Biochemist: The target is bacterial molybdopterin-guanine dinucleotide biosynthesis protein A: MLKDLVEAAPLDGYRVRLRFEDGIEGELDLATIIHFEGVFAPLKDLVRFRELAVHPDLGTIYWPNGADLDPVVLYTRITGAPLPKYEAKAIH

The starting nanobody, numbered sequentially, is: QVQLQESGGGLVQPGGSLRLSCTASESTVIILTMGWYRQISGKERELVARIYLLRGVTDYSDSVKGRFTITRDNTKNTVYLQMNSLKRGDTAVYYCNAKLYEDDREYYIWGQGTQVTVSS

Here is the predicted structure of the unmutated complex.
């Protein structure tokens, strides 16, 4: 489940429309995904937030200050699929 | 709570090398990325390098490409930044950074920072 994001467009507030390379599309409210702390903190300002772009090499949303979102998280949020295999390897 | 333990900074002459390390404490929280940002005096923190743990992809700022290499040791939740061909402009506090996924949200955490000084 490693699909690249190919388009992202800001909507009202922190909402975005996303399209992946396999044709999956959806809208997400990124305020439900982002904790606006640390690198994300400046993005609480909508002027900064709307500077989002798709990084063609990373295949996900990124911002000029280096903040990004994980494309697997975005894809699974749209499709409803579970995240693959993170818990078994990283922590236990 | 995930904690980041950094090491490896110091003073080096231009053209020299340093290796930074950062270890994340064991936790049930998923780690999505690990890497470094740096803060050059008088500027905002900027991305240096990071690794996406699920995809295995690395990302470097243009200013360090070809000179810095980020690698990981998955058995120890540790990443390393090999910094070669250091320049005076690389002088900064280098902060280990991780992006976590918990409670359906992504968020970043920071290490304590490690001074790297490039001076002749």
């Amino acid at each position: 489940m490693l699909k690249d994001l190919v388009e992202a467009a800001p909507l009202d507030g922190y909402r975005v429309r996303l399209r992946f390379e396999d044709g999956i599309e959806g809208e997400l409210d990124l305020a439900t995904i982002i904790h606006f702390e640390g690198v994300f903190a400046p993005l609480k300002d909508l002027v900064r937030f709307r500077e989002l772009a798709v990084h063609p090499d990373l295949g996900t949303i990124y911002w000029p200050n280096g903040a990004d979102l994980d494309p697997v998280v975005l894809y699974t949020r749209i499709t409803g699929a579970p995240l693959p295999k993170y818990e078994a390897k990283a922590i236990h | 709570q995930v904690q980041l333990q950094e090491s490896g900074g110091g003073l080096v002459q231009p053209g020299g090398s340093l290796r930074l390390s950062c270890t994340a404490s064991e936790s049930t929280v998923i780690i999505l990325t690990m890497g470094w940002y740096r803060q050059i005096s008088g500027k905002e923190r900027e991305l240096v390098a990071r690794i996406y743990l699920l995809r295995g992809v690395t990302d470097y700022s243009d200013s360090v490409k070809g000179r810095f290499t980020i690698t990981r040791d998955n058995t120890k939740n540790t990443v390393y930044l090999q910094m070669n061909s250091l320049k005076r402009g690389d002088t900064a506090v280098y902060y280990c950074n991780a992006k976590l996924y918990e409670d359906d949200r992504e968020y970043y955490i920071w290490g304590q920072g490690t001074q790297v000084t490039v001076s002749s």

Structural biologist: Nothing here is measured; all structures and effects on binding are computed.

Biochemist: What does I30R/L54M do?

Structural biologist: It ranks better and becomes the parent. In CDR1, I30 packs against target Y86; arginine adds L83 and a hydrogen bond to the P84 backbone. In CDR2, methionine keeps leucine's contacts with target V72 and Y86 and also reaches L83. Either longer side chain could be responsible.

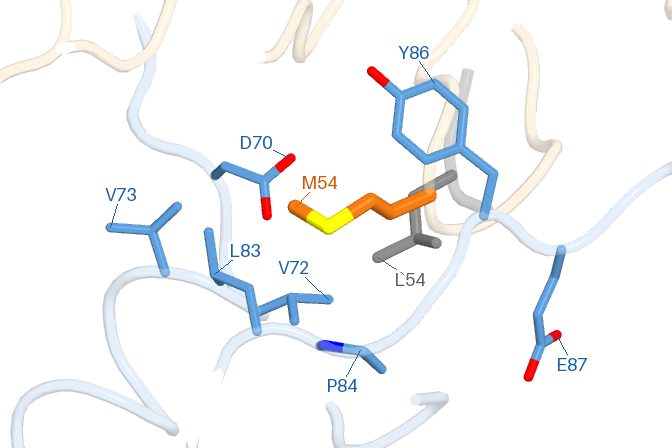
L54M near target V72, L83 and Y86, with the old side chain gray, the new one orange and target residues blue. Only one of the repeated predictions is pictured each time, with dashes for its possible hydrogen bonds; the discussion ignores those that don't recur across predictions.

Biochemist: And Y52L, in CDR2?

Structural biologist: Computed binding goes up, so leucine is kept. It gives up tyrosine's hydrogen bond to target D68 and packs against L58 and P71. Binder R50 and V57 now also touch target L58, and binder D59 hydrogen-bonds to target H55. The smaller side chain may let its neighbors settle closer.

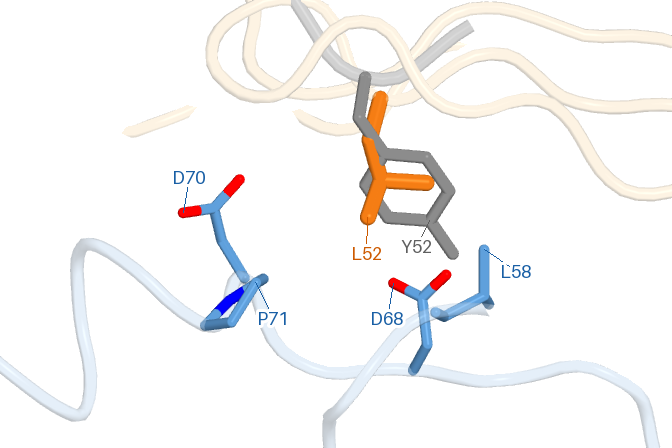
Y52L beside target L58, D68 and P71.

Biochemist: How about R30M/Y101V?

Structural biologist: The pair scores below the parent and is dropped. Methionine trades the hydrogen bond to target P84 for packing on Y86. In CDR3, Y101 lies against target V73 and L83 and hydrogen-bonds to R77, whereas valine only grazes L83. Lost reach there is a plausible cause.

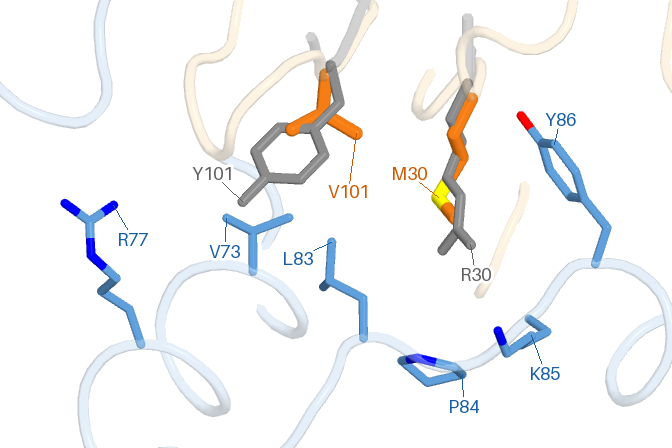
R30M/Y101V with target V73, R77, L83 and Y86.

Biochemist: What happens with E106Q/Y107D, in CDR3?

Structural biologist: It ranks far worse. In the parent, E106 pairs backbones with target I33 and H35, packs among I33, F40, L69 and D70, and hydrogen-bonds to the D70 backbone; Y107 rests against H35. The variant has no reliable predicted pose, so its contacts can't explain the drop.

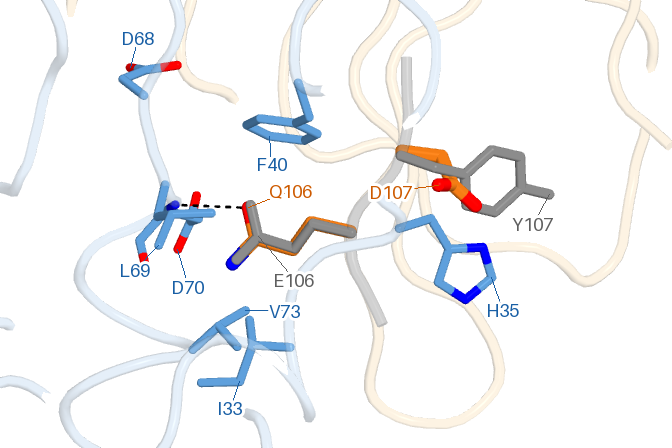
E106Q/Y107D with target I33, H35, F40 and D70.

Biochemist: And R105F, next door?

Structural biologist: It is predicted to be harmless, without a gain, so the parent stays. Arginine's hydrogen bonds to the target's A31 and I34 backbones give way to broader packing along T32 to H35, perhaps an even trade. Binder Y101 also loses its bond to target R77.

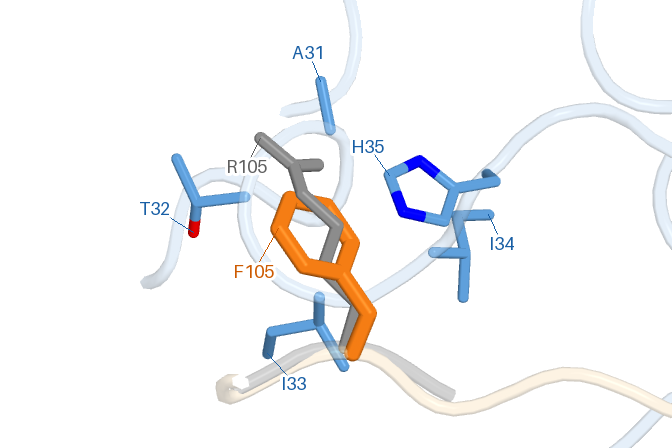
R105F alongside target A31 to H35.

Biochemist: What about reverting with R30I?

Structural biologist: It ranks about level and isn't adopted. Isoleucine touches target K89 instead of L83 and P84. Arginine thus seems dispensable, which points toward L54M as the useful half of the opening round.

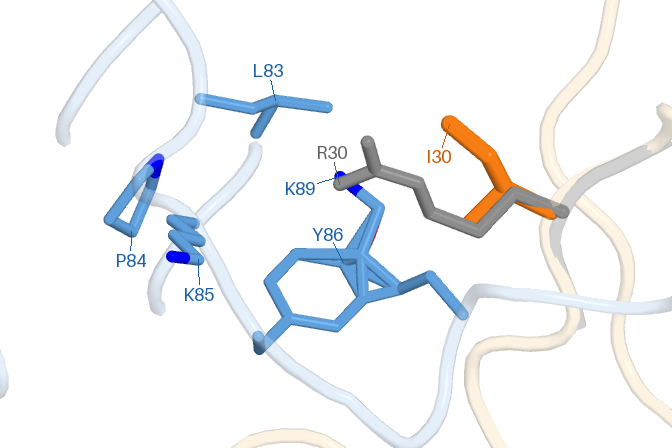
R30I near target L83, P84 and K89.

Biochemist: And removing that side chain with R30G?

Structural biologist: Computed binding is about unchanged, and R30 stays. Glycine merely brushes target K89 and A90, so arginine's contacts apparently add little.

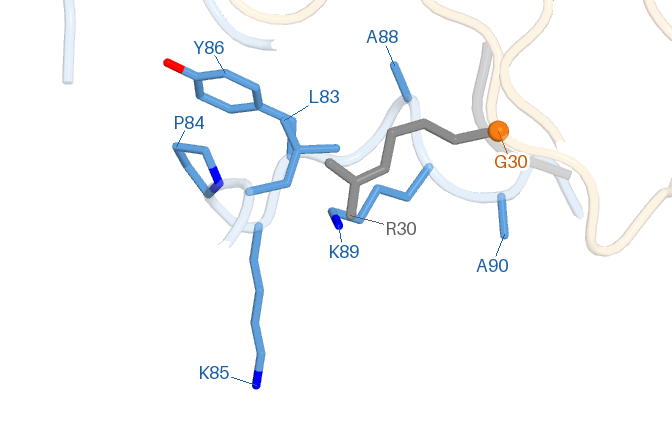
R30G near target P84, K89 and A90.

Biochemist: How does R30L/E106M fare?

Structural biologist: It ranks lower. Leucine packs against target Y86. Methionine preserves glutamate's backbone pairing and packing, even adding target V73, but loses the hydrogen bond to the D70 backbone. Since position 30 is tolerant, I suspect E106M: a carboxylate can accept a backbone hydrogen bond far better than methionine can.

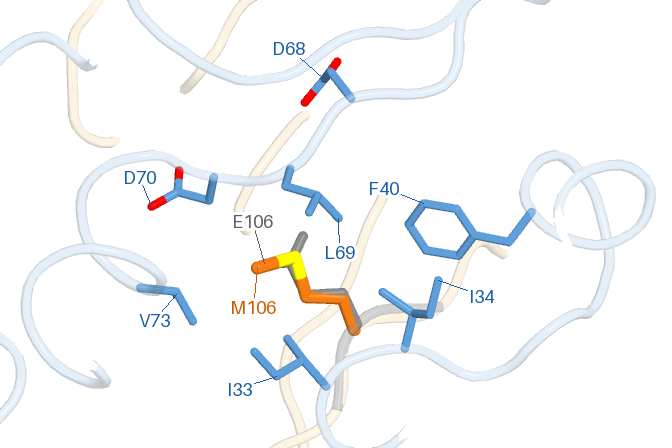
E106M among target I33, F40, L69, D70 and V73.

Biochemist: What about I31L/T33S, in CDR1?

Structural biologist: This scores above the parent and replaces it. Neither isoleucine nor leucine holds a steady target contact, and serine loses threonine's glancing touch on target D68. The contacts don't explain the gain; an effect on loop shape is only a guess.

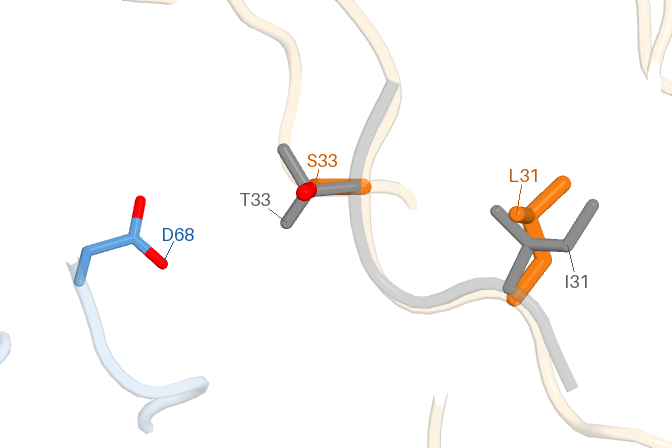
I31L/T33S with target D68.

Biochemist: And R55K/R105H?

Structural biologist: The pair ranks much the same and isn't kept. In CDR2, lysine retains the salt bridge to target D4, exchanging packing on L2 and V72 for P71 and a bond to the L58 backbone. Histidine still lies along target T32 to H35, bonding to the T32 backbone instead of A31 and I34. Both may be adequate stand-ins.

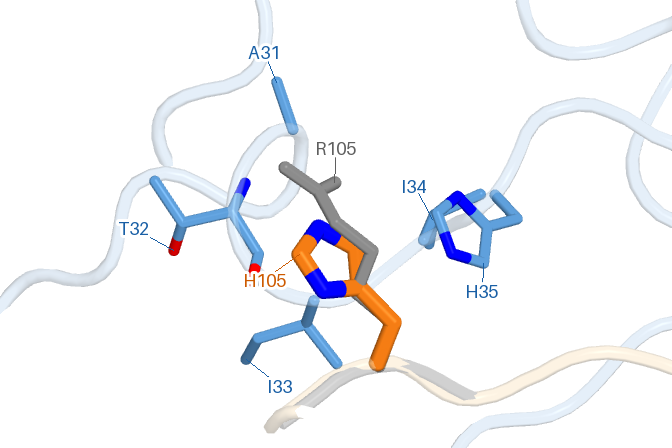
R105H beside target A31 to H35.

Biochemist: What does Y101D do?

Structural biologist: Computed binding goes down sharply. Aspartate hardly reaches target V73 and L83, and the hydrogen bond to R77 disappears despite the complementary charge. As with valine, the likely problem is a side chain too short to cover this hydrophobic patch.

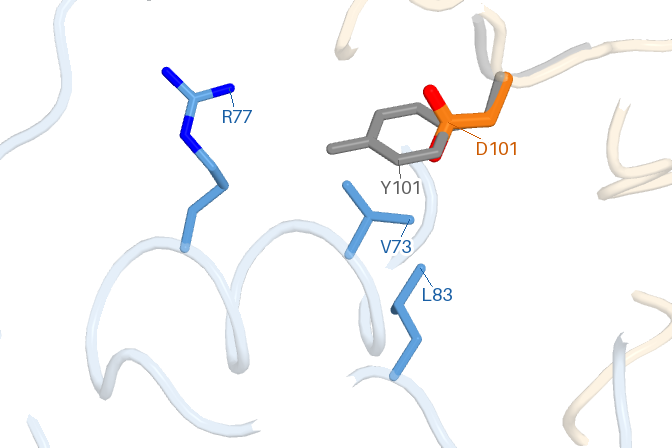
Y101D with target V73, R77 and L83.

Biochemist: And combined, as L32Y/Y101D?

Structural biologist: That also scores far below the parent. In CDR1, L32 packs against target D70 and V73; tyrosine shifts to D70 and P71. Aspartate now touches V73 but sits against the like-charged D70, and binder M54 and R55 lose target V72. Y101D alone suffices for a large drop, so L32Y is hard to judge.

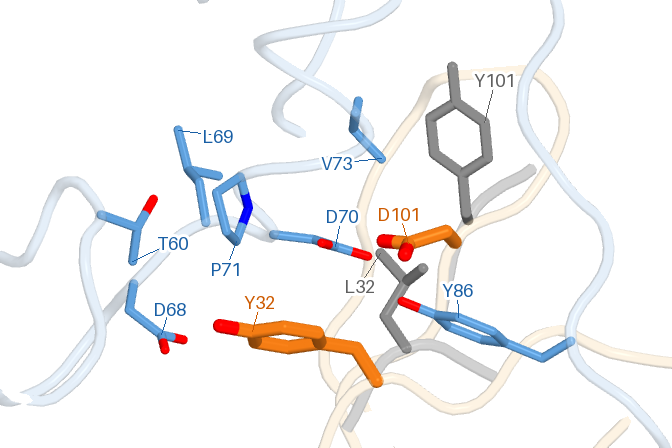
L32Y/Y101D near target D70, P71 and V73.

Biochemist: How about D104E/E106F, in CDR3?

Structural biologist: It is predicted to be very harmful. Position 104 keeps its backbone hydrogen bond to target R77. Phenylalanine packs where E106 does but loses the bonds to the target's H35 and D70 backbones. That makes it the likelier culprit and again suggests packing can't replace those bonds.

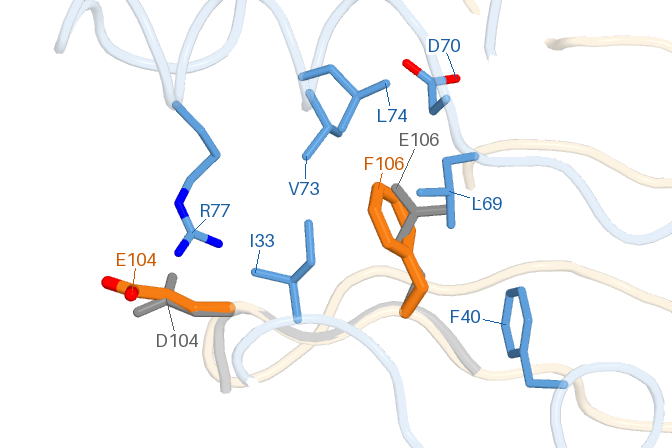
D104E/E106F with target I33, F40, D70 and R77.

Biochemist: What comes of R50K/D104R?

Structural biologist: It ranks higher, and both substitutions carry forward. In CDR2, lysine keeps arginine's salt bridge to target D68 and bond to the G66 backbone while shedding packing on L58 and D68. Framework L47 gains contact with target G66. R104 retains the backbone bond to target R77 and adds packing against it, despite their like charges. Either substitution could account for the gain.

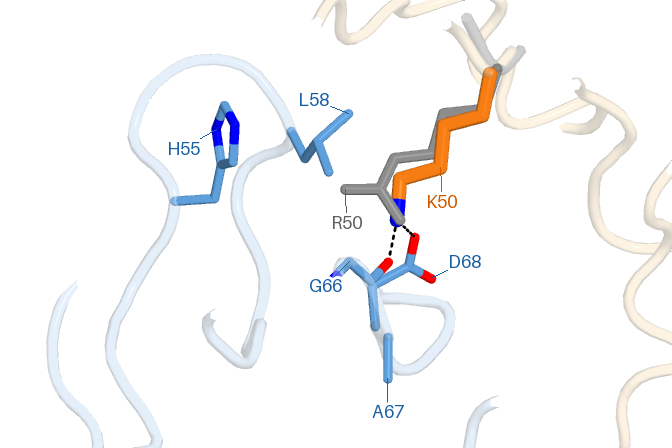
R50K near target L58, G66 and D68.

Biochemist: And S27R, in CDR1?

Structural biologist: Computed binding holds about steady, so serine stays. Neither residue makes a lasting target contact, which may explain the indifference, although binder L47 loses its touch on target G66.

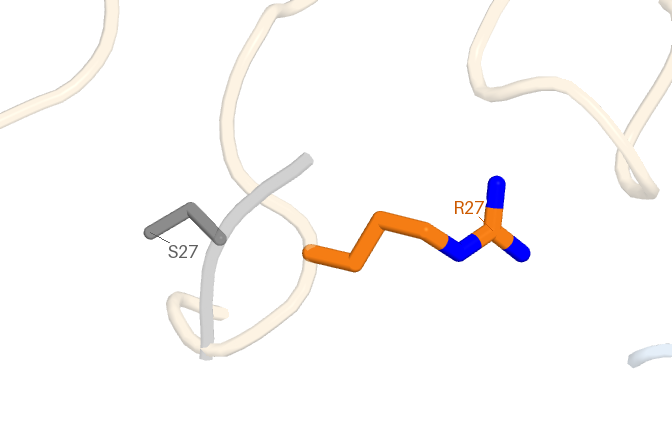
S27R, with no target residue close enough to draw.

Biochemist: What about R105K/E106K?

Structural biologist: The pair ranks far lower, with no trustworthy pose from which to read contacts. Position 105 tolerates phenylalanine and histidine, so I suspect the charge reversal at 106. Lysine would be a poor replacement for a hydrogen-bond acceptor and would bring positive charge toward target I33, F40 and L69.

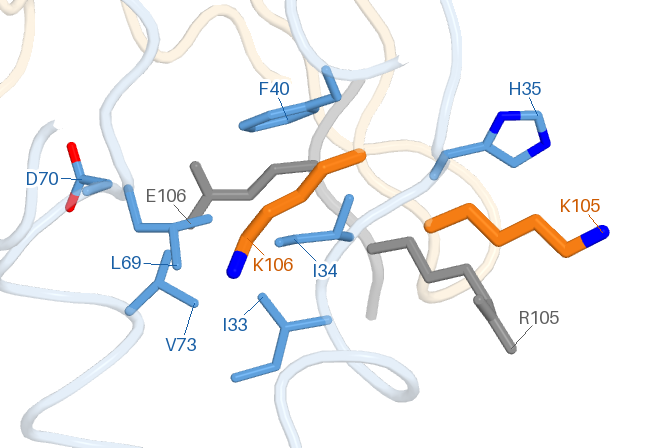
R105K/E106K laid onto the parent's pose, with target I33, H35, F40 and D70.

Biochemist: Which design is best overall?

Structural biologist: The one carrying I30R/I31L/T33S/R50K/Y52L/L54M/D104R. It ranks far better than the start, with a confidently predicted interface: QVQLQESGGGLVQPGGSLRLSCTASESTVRLLSMGWYRQISGKERELVAKILLMRGVTDYSDSVKGRFTITRDNTKNTVYLQMNSLKRGDTAVYYCNAKLYEDRREYYIWGQGTQVTVSS

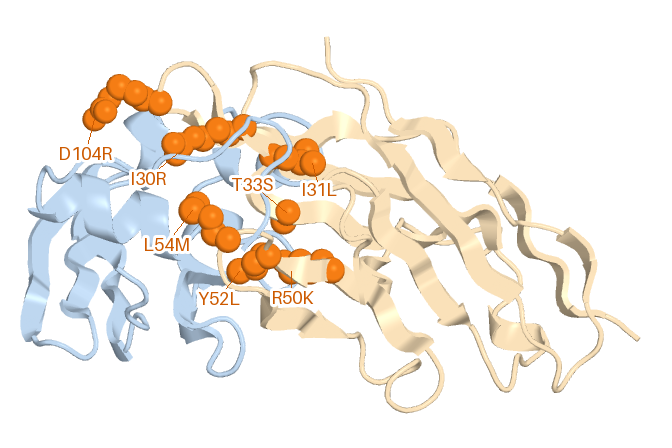
The whole final complex, target pale blue and binder pale orange, with side chains that differ from the start as orange spheres.

Biochemist: So what does this target want from a binder?

Structural biologist: The predictions favor two features in CDR3. One is tyrosine at 101, long enough to cover target V73 and L83 and hydrogen-bond to R77. The other is glutamate at 106, bonded to the target backbone at I33, H35 and D70. Every variant replacing it ranks lower, though each carries a second substitution.

Around these, the favored design meets target D68 with positive charges from K50 and K99, and target D4 with another at 55. Leucine at 52 and methionine at 54 supply hydrophobic packing against target L58, V72 and Y86. Binder Y37, Y108 and W110 cover target V39, though their importance goes untested, as does that of K99. Binder positions 27, 30 and 105 appear forgiving.

The predictions argue against short side chains at 101, especially aspartate, and against exchanging glutamate at 106 for a hydrophobic or positive residue. They also discourage judging by hydrogen bonds alone: Y52L loses its own and still ranks better.